Interviewer: The target is a YafQ family toxin from a bacterial type II toxin-antitoxin system: MKYALAQTSQFKRELKRAVRRGCDLAAIRDVVHQLADGIPLPPRHRDHALTGNFAGFRECHVTPDWLLVYLIDGKHRKNPTLSRIFKKVSSQT

The starting binder is a nanobody, numbered sequentially along its chain: EVQLVESGGGQVETGGSLRLSCQASGSVSSIDIMAWFRQRPGKEREFVATIIIDDGHATYGSSVKGRFTISRDNAKSTVYLQMNSLKPEDTAVYYCYAYASYGESWGQGTQVTVSS

Co-folded model of the target and the binder:
Amino acid sequence: MKYALAQTSQFKRELKRAVRRGCDLAAIRDVVHQLADGIPLPPRHRDHALTGNFAGFRECHVTPDWLLVYLIDGKHRKNPTLSRIFKKVSSQT
Amino acid sequence: EVQLVESGGGQVETGGSLRLSCQASGSVSSIDIMAWFRQRPGKEREFVATIIIDDGHATYGSSVKGRFTISRDNAKSTVYLQMNSLKPEDTAVYYCYAYASYGESWGQGTQVTVSS
């Protein structure tokens, strides 16, 4: 069993930190599988495009507390690069 | 590529203990996280425990916390799952898991059966 998704060095460091801080590994895997297969994420993940300086990136909720940021190359098929994963900061969102 | 081989499964009575082993081979230096998952009869695969290979930090699913311990021996490229105070609901196929570079690897699974 394998995945073809690329990952940044920052993502790898943040993934280990997220797992250490209790982010559900199974939830991370489920989202990564759907992204690798090109499957639209269910609404609960609130997947959306980022804008401005982050154009081309997308963000979704792996769990309510944890966000995943990934990059989609517009020239290729849906082979996203996993860029970041981090705990959601309390804010006025 | 990473290959994973589990061992140590079997049948044990309620309250008993088992120790599972998972030896990794191939591109083992690329492994960031190892874990155990299990699949109970008729259910989806579920998280049991993780270990971060760099520093040995472990986390556990709520149903096994306090009873199971994950550990590693990096010199042997092996992780272990010590399962104590086993219950019939722990009956499952246990899978070793590795998260590396571009993806994940799974073992073929080892059966654990807990009888009353």
């Amino acid at each position: 069993m394998k995945y073809a998704l690329a990952q940044t060095s920052q993502f790898k460091r943040e993934l280990k930190r997220a797992v250490r801080r209790g982010c559900d590994l199974a939830a991370i895997r489920d989202v990564v599988h759907q992204l690798a297969d090109g499957i639209p994420l269910p609404p609960r993940h609130r997947d959306h495009a980022l804008t401005g300086n982050f154009a081309g990136f997308r963000e979704c909720h792996v769990t309510p507390d944890w966000l995943l940021v990934y990059l989609i190359d517009g020239k290729h098929r849906k082979n996203p690069t996993l860029s970041r994963i981090f705990k959601k900061v309390s804010s006025q969102t | 590529e990473v290959q994973l081989v589990e061992s140590g499964g079997g049948q044990v009575e309620t309250g008993g203990s088992l120790r599972l082993s998972c030896q990794a081979s191939g591109s083992v230096s690329s492994i960031d996280i190892m874990a155990w998952f299990r699949q109970r009869p008729g259910k989806e695969r579920e998280f049991v425990a993780t270990i971060i290979i760099d520093d040995g930090h472990a986390t556990y699913g709520s149903s096994v916390k306090g009873r199971f311990t994950i550990s590693r021996d990096n010199a042997k490229s092996t992780v272990y799952l010590q399962m104590n105070s086993l219950k019939p609901e722990d009956t499952a196929v246990y899978y070793c898991y590795a998260y590396a570079s571009y993806g994940e690897s799974w073992g073929q699974g080892t059966q654990v059966t807990v009888s009353s």

Designer: All structures and binding outcomes here are computed, and none has been measured.

Interviewer: Is the effect of changing the binder's isoleucine 33 to tyrosine positive, negative or null for affinity?

Designer: Negative, by prediction. Ile33, in CDR1, rests against Leu15, Lys16 and Val19 on a target helix. With tyrosine, no reliable binding pose emerges, perhaps because the larger ring is hard to accommodate. The starting design remains the reference, meaning the best so far, on which each new design is built.

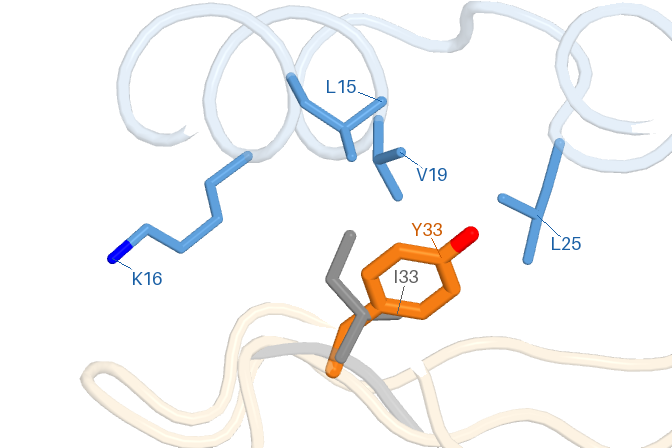
Isoleucine 33 to tyrosine is overlaid on the reference pose, with the old side chain gray, the new one orange, and target Leu15, Lys16, Val19 and Leu25 blue. Throughout, dashed lines are the polar contacts of just the one model drawn; only those that persist from model to model count as bonds in the text.

Interviewer: Would aspartate 54 to proline, together with tyrosine 97 to tryptophan, tighten or loosen the grip?

Designer: Loosen it, the prediction says. Asp54 in CDR2 forms a salt bridge with target Lys16, while Tyr97 in CDR3 lies against target Leu25 and Arg29. The new design cannot be placed with confidence. The lost charge, a stiffer loop or the bigger ring could each be responsible, and neither substitution is kept.

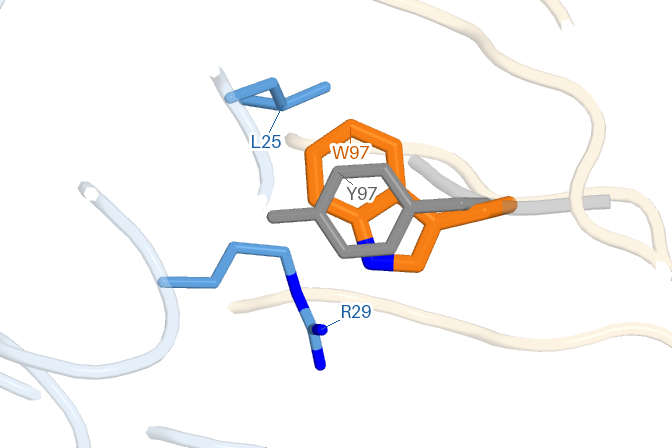
Tyrosine 97 to tryptophan is shown beside target Leu25 and Arg29.

Interviewer: What's the binding outcome of alanine 35 to arginine?

Designer: A predicted reduction, so alanine stays. This CDR1 residue only grazes target Leu25, and with arginine the pose becomes uncertain. A long, charged side chain probably fits poorly beside that hydrophobic residue.

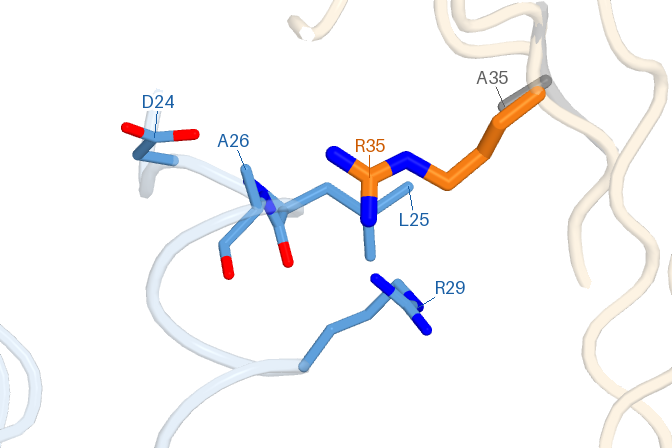
Alanine 35 to arginine is overlaid on the reference pose near target Asp24, Leu25, Ala26 and Arg29.

Interviewer: Should aspartate 55 to proline be avoided?

Designer: Yes, predicted binding drops, and the reference stands. Asp55 in CDR2 makes a salt bridge with target Arg20, whereas the proline design finds no dependable pose. Proline removes the charge and also restricts the backbone, so the cost may lie in the loop's shape.

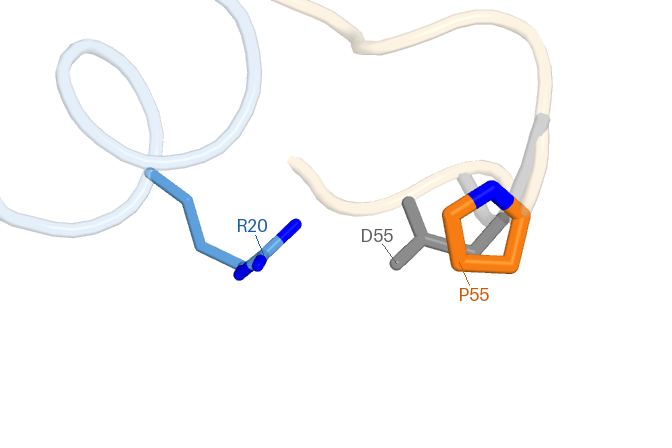
Aspartate 55 to proline is shown with target Arg20.

Interviewer: Is aspartate 32 to leucine harmful or helpful?

Designer: Helpful, according to the prediction. Asp32 in CDR1 hardly reaches target Lys16, but leucine settles against target Lys12. Lysine has a long hydrocarbon stem beneath its charged tip, which plausibly gives leucine a surface to cover. This design becomes the reference.

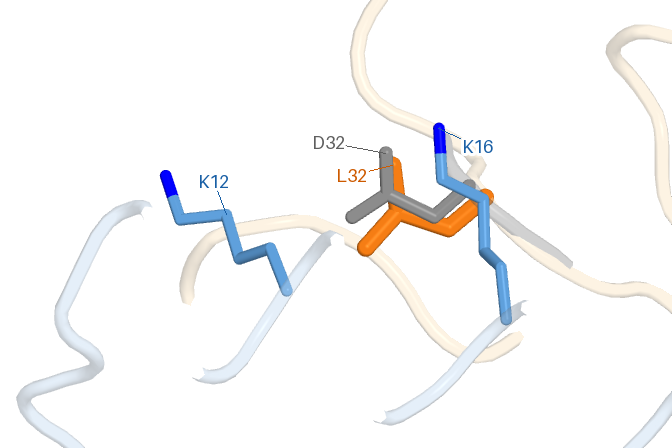
Aspartate 32 to leucine appears beside target Lys12 and Lys16.

Interviewer: How would you tag histidine 57 to glutamine: better, worse or tie?

Designer: Worse, as computed. His57 in CDR2 leans on target Arg20. Glutamine keeps that contact and adds a hydrogen bond to the same arginine, so the contacts don't explain the decline. Histidine is retained.

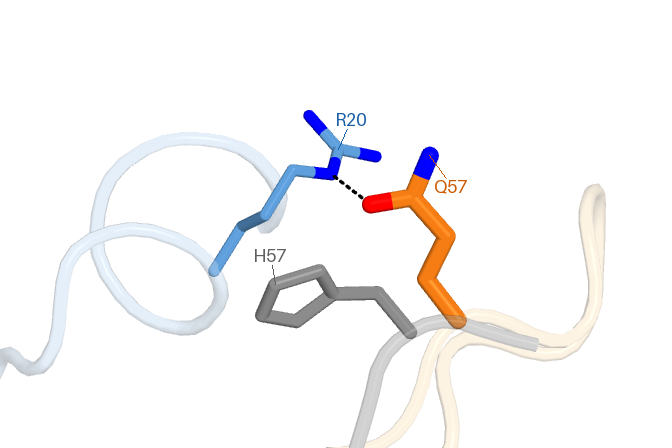
Histidine 57 to glutamine is drawn with target Arg20.

Interviewer: Is the effect of tyrosine 99 to lysine positive, negative or null?

Designer: Strongly negative for predicted affinity. Tyr99 in CDR3 hydrogen-bonds to target Gln7 and packs against both Gln7 and Leu15. Lysine leaves no trustworthy pose, which suggests that a flexible, charged chain cannot replace an aromatic ring on this partly hydrophobic surface. The reference is unchanged.

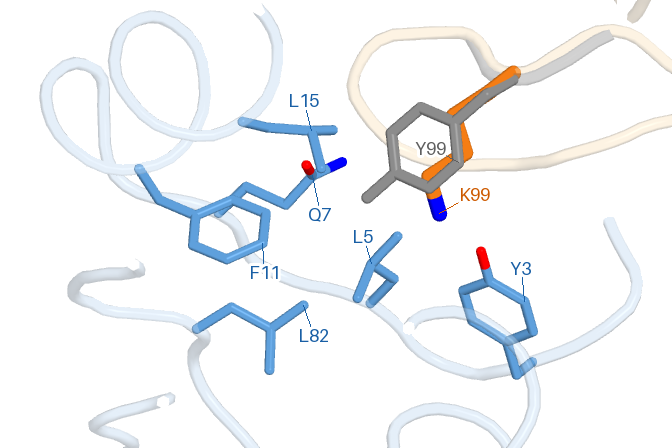
Tyrosine 99 to lysine is overlaid on the reference pose among target Tyr3, Leu5, Gln7, Phe11, Leu15 and Leu82.

Interviewer: Would glycine 103 to isoleucine tighten or loosen the grip?

Designer: It is predicted to loosen it greatly, so glycine stays. Gly103 in CDR3 merely brushes target Met1, and the isoleucine design has no convincing pose. So faint a contact explains little. Isoleucine branches close to the backbone and might disturb a loop shape that glycine allows.

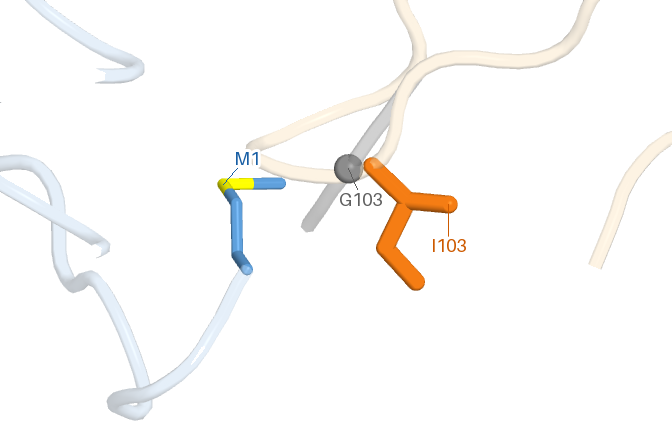
Glycine 103 to isoleucine is shown near target Met1.

Interviewer: What's the binding outcome of glutamate 104 to arginine?

Designer: A large predicted reduction. Glu104 in CDR3 forms a salt bridge with target Arg29, hydrogen-bonds to target His33, and lies against target Lys2, Tyr3 and His33. With arginine, the binder cannot be positioned reliably. Reversing the charge probably turns attraction into repulsion in this basic patch, and glutamate is kept.

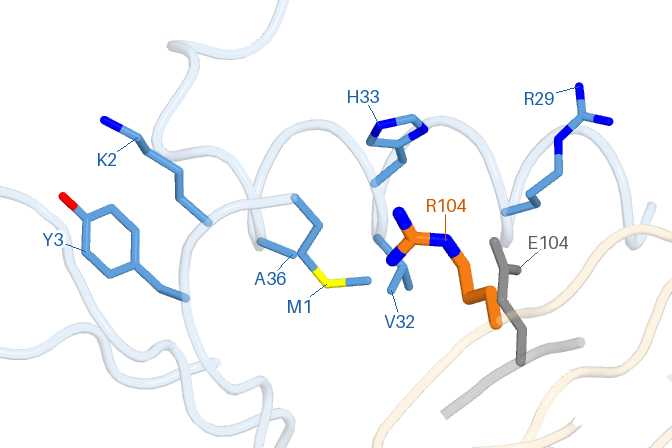
Glutamate 104 to arginine appears among target residues including Lys2, Tyr3, Arg29 and His33.

Interviewer: Should tyrosine 97 to valine be avoided?

Designer: Yes, modelled binding drops sharply. The binder's Tyr97 spans target Leu25 and Arg29, and valine yields no credible pose. It is likely too short to cover the same surface, despite being hydrophobic. Tyrosine stays.

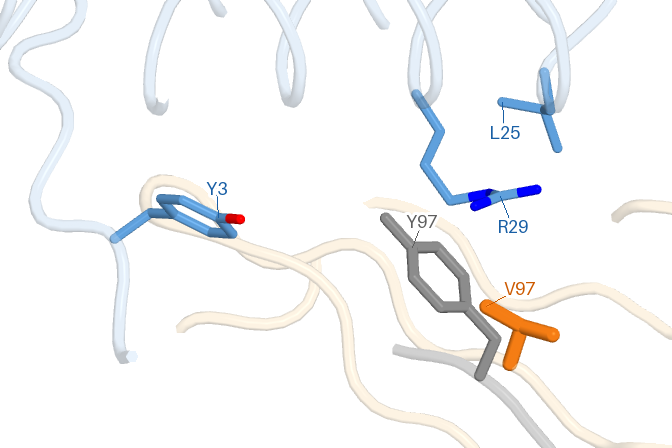
Tyrosine 97 to valine is shown with target Tyr3, Leu25 and Arg29.

Interviewer: Is tyrosine 99 to tryptophan harmful or helpful?

Designer: Helpful, with a large predicted gain. Tryptophan preserves tyrosine's contacts with target Gln7 and Leu15, including the hydrogen bond to Gln7, and also reaches target Leu5, Phe11, Leu25, Ile28 and Arg29. The binder's Ala100 gains a backbone hydrogen bond to that glutamine too. The broader ring seems to fill a mostly hydrophobic pocket while still offering a polar group. The new reference carries Leu32 and Trp99.

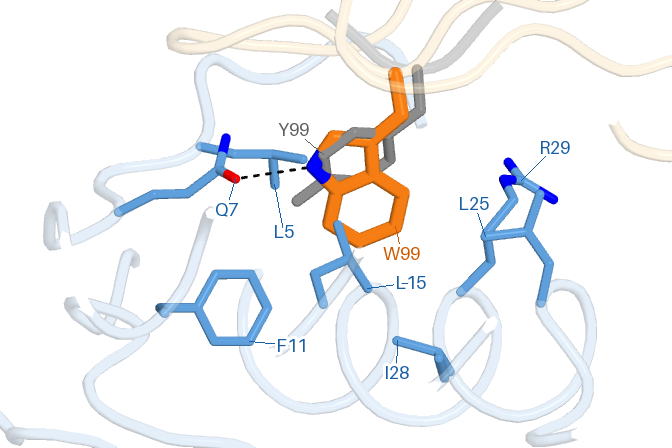
Tyrosine 99 to tryptophan is drawn among target Leu5, Gln7, Phe11, Leu15, Leu25, Ile28 and Arg29.

Interviewer: Take glycine 103 to leucine with glutamate 104 to aspartate: better, worse or tie?

Designer: A predicted tie. Binder position 103 still only skims the target. The shorter Asp104 keeps the hydrogen bond to target His33 and packs against it, but lacks the salt bridge to target Arg29, and binder Tyr97 loses its hydrogen bond to that arginine. Meanwhile, binder Phe37 picks up target Ala26, and binder Trp99 picks up target Val32. Gains and losses may cancel. Neither substitution is carried forward.

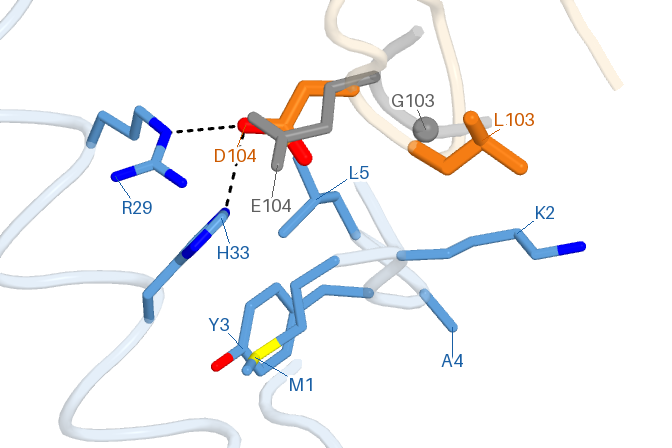
Glycine 103 to leucine and glutamate 104 to aspartate are shown with target Met1 through Leu5, Arg29 and His33.

Interviewer: Is the effect of glycine 103 to histidine positive, negative or null?

Designer: Null, as far as predicted affinity goes. Like glycine, histidine makes only glancing contact with target Tyr3, Ala4 and Leu5. With Trp99 in the binder, this position appears to accept some larger side chains without profiting from them. The earlier isoleucine differed in both shape and background, so either could account for the contrast. Glycine remains.

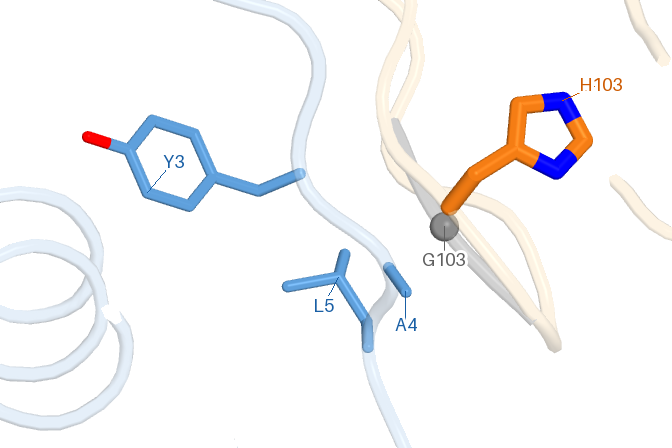
Glycine 103 to histidine appears beside target Tyr3, Ala4 and Leu5.

Interviewer: Would aspartate 55 to tyrosine, with tyrosine 102 to threonine, tighten or loosen the grip?

Designer: Neither is expected, and the reference holds. Tyr55 trades the salt bridge with target Arg20 for packing against it. In CDR3, Thr102 maintains the backbone-to-backbone hydrogen bond with target Leu5, which needs no particular side chain. Binder Glu104 also gains contact with target Leu5 and His33. The charge at binder position 55 looks dispensable in this combination, hinting that proline's earlier problem involved the backbone.

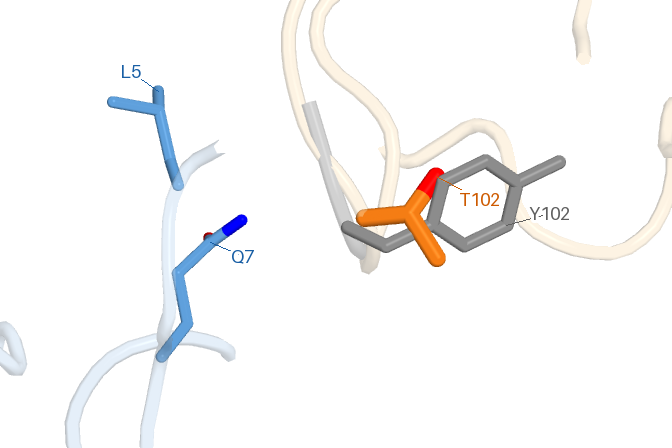
Tyrosine 102 to threonine is shown beside target Leu5 and Gln7.

Interviewer: What's the binding outcome of aspartate 54 to tryptophan plus tryptophan 99 to phenylalanine?

Designer: A steep reduction in predicted binding, so both are dropped. In the reference, Asp54 forms salt bridges with target Lys16 and Arg20, and Trp99 occupies its pocket while hydrogen-bonding to target Gln7. The new design has no reliable pose. Phenylalanine is smaller and its ring cannot make that bond, while Trp54 cannot form salt bridges. Their shares of the loss can't be separated.

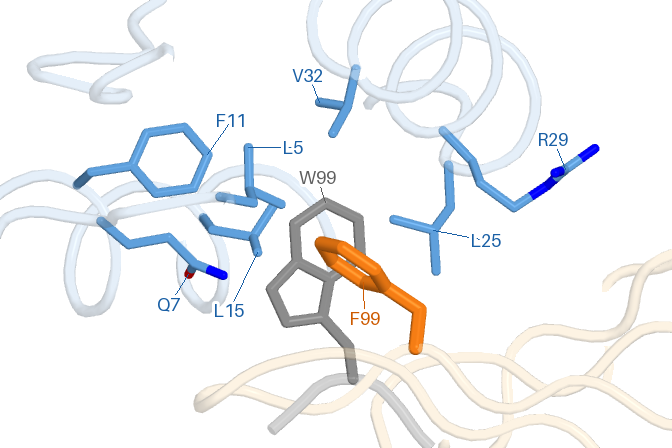
Tryptophan 99 to phenylalanine is drawn among target Leu5, Gln7, Phe11, Leu15, Leu25, Arg29 and Val32.

Interviewer: On the current reference, should isoleucine 33 to tyrosine be avoided?

Designer: Yes, computed binding falls a long way. Tyrosine retains isoleucine's contacts with target Leu15 and Val19 and adds target Leu25. Binder Phe47 also reaches that leucine, and binder Trp99 gains target Val32 and Leu82. However, the binder's Tyr97 and Trp99 both lose target Leu25, and Tyr97 loses its hydrogen bond to target Arg29. The ring may be displacing its neighbours from more valuable contacts. It is not adopted.

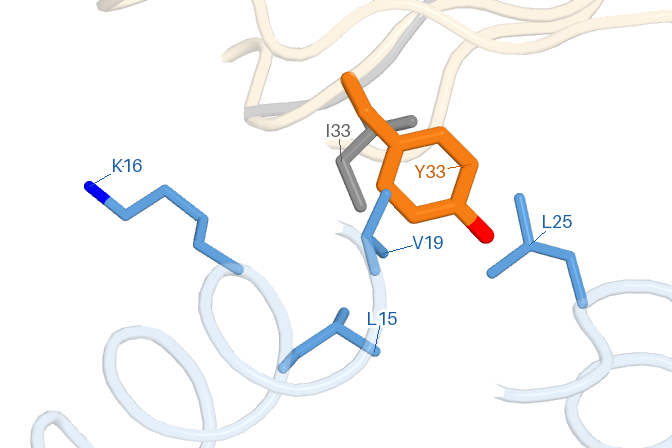
Isoleucine 33 to tyrosine is shown with target Leu15, Lys16, Val19 and Leu25.

Interviewer: Is isoleucine 33 to leucine, together with alanine 100 to aspartate, harmful or helpful?

Designer: Helpful, the prediction indicates, and both are kept. Binder position 33 shifts from target Leu15 and Val19 to target Leu25, which the binder's framework residue Phe47 now touches as well. Unlike tyrosine, leucine gets there while binder Trp99 keeps its own contact. In CDR3, Asp100 preserves alanine's backbone hydrogen bond to target Gln7. Closer packing around target Leu25 is a plausible reason, but neither substitution appears alone, so neither can take the credit.

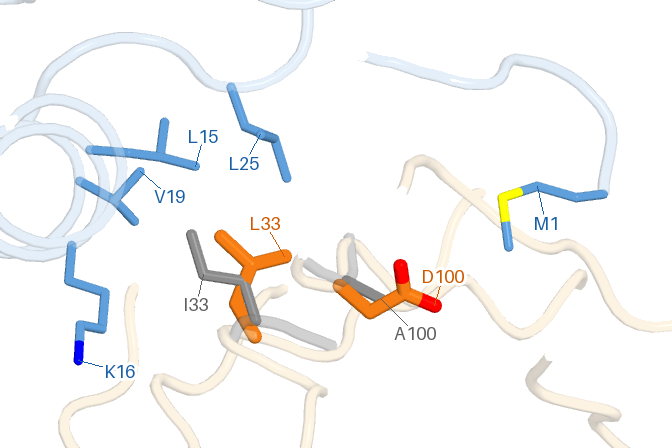
Isoleucine 33 to leucine and alanine 100 to aspartate appear with target Met1, Leu15, Lys16, Val19 and Leu25.

Interviewer: Which design is best overall?

Designer: The one carrying Leu32, Leu33, Trp99 and Asp100, which has a confidently modelled interface and is predicted to bind far better than the start: EVQLVESGGGQVETGGSLRLSCQASGSVSSILLMAWFRQRPGKEREFVATIIIDDGHATYGSSVKGRFTISRDNAKSTVYLQMNSLKPEDTAVYYCYAWDSYGESWGQGTQVTVSS

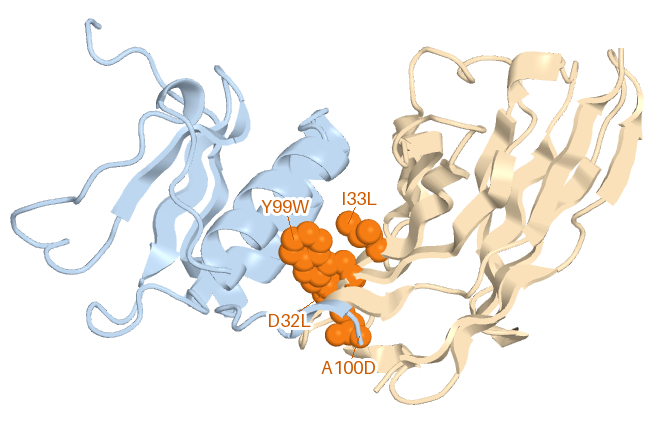
The whole final complex shows the target in pale blue and the binder in pale orange, with side chains that differ from the start as orange spheres.

Interviewer: What does this target want from a binder?

Designer: Above all, the predictions favor tryptophan at binder position 99, reaching the target's hydrophobic pocket around Phe11, Leu15, Leu25 and Ile28 and hydrogen-bonding to its Gln7. Alongside it, they favor the binder's Tyr97 against target Arg29 and an acidic residue at binder position 104 near target His33. The CDR3 backbone adds hydrogen bonds to target Tyr3, Leu5 and Gln7.

In CDR1, they favor medium-sized aliphatic side chains: Leu32 against the target's lysines, and Leu33, in a design also carrying Asp100, against target Leu25. In CDR2, they favor keeping Asp54 by target Lys16 and Arg20 and His57 by that arginine, while binder position 55 seems more forgiving, as does 102 in CDR3.

On the binder, they argue against positive charges at 35, 99 and 104, tyrosine at 33, proline at 55, glutamine at 57, valine at 97 and, at least alongside Tyr99, isoleucine at 103.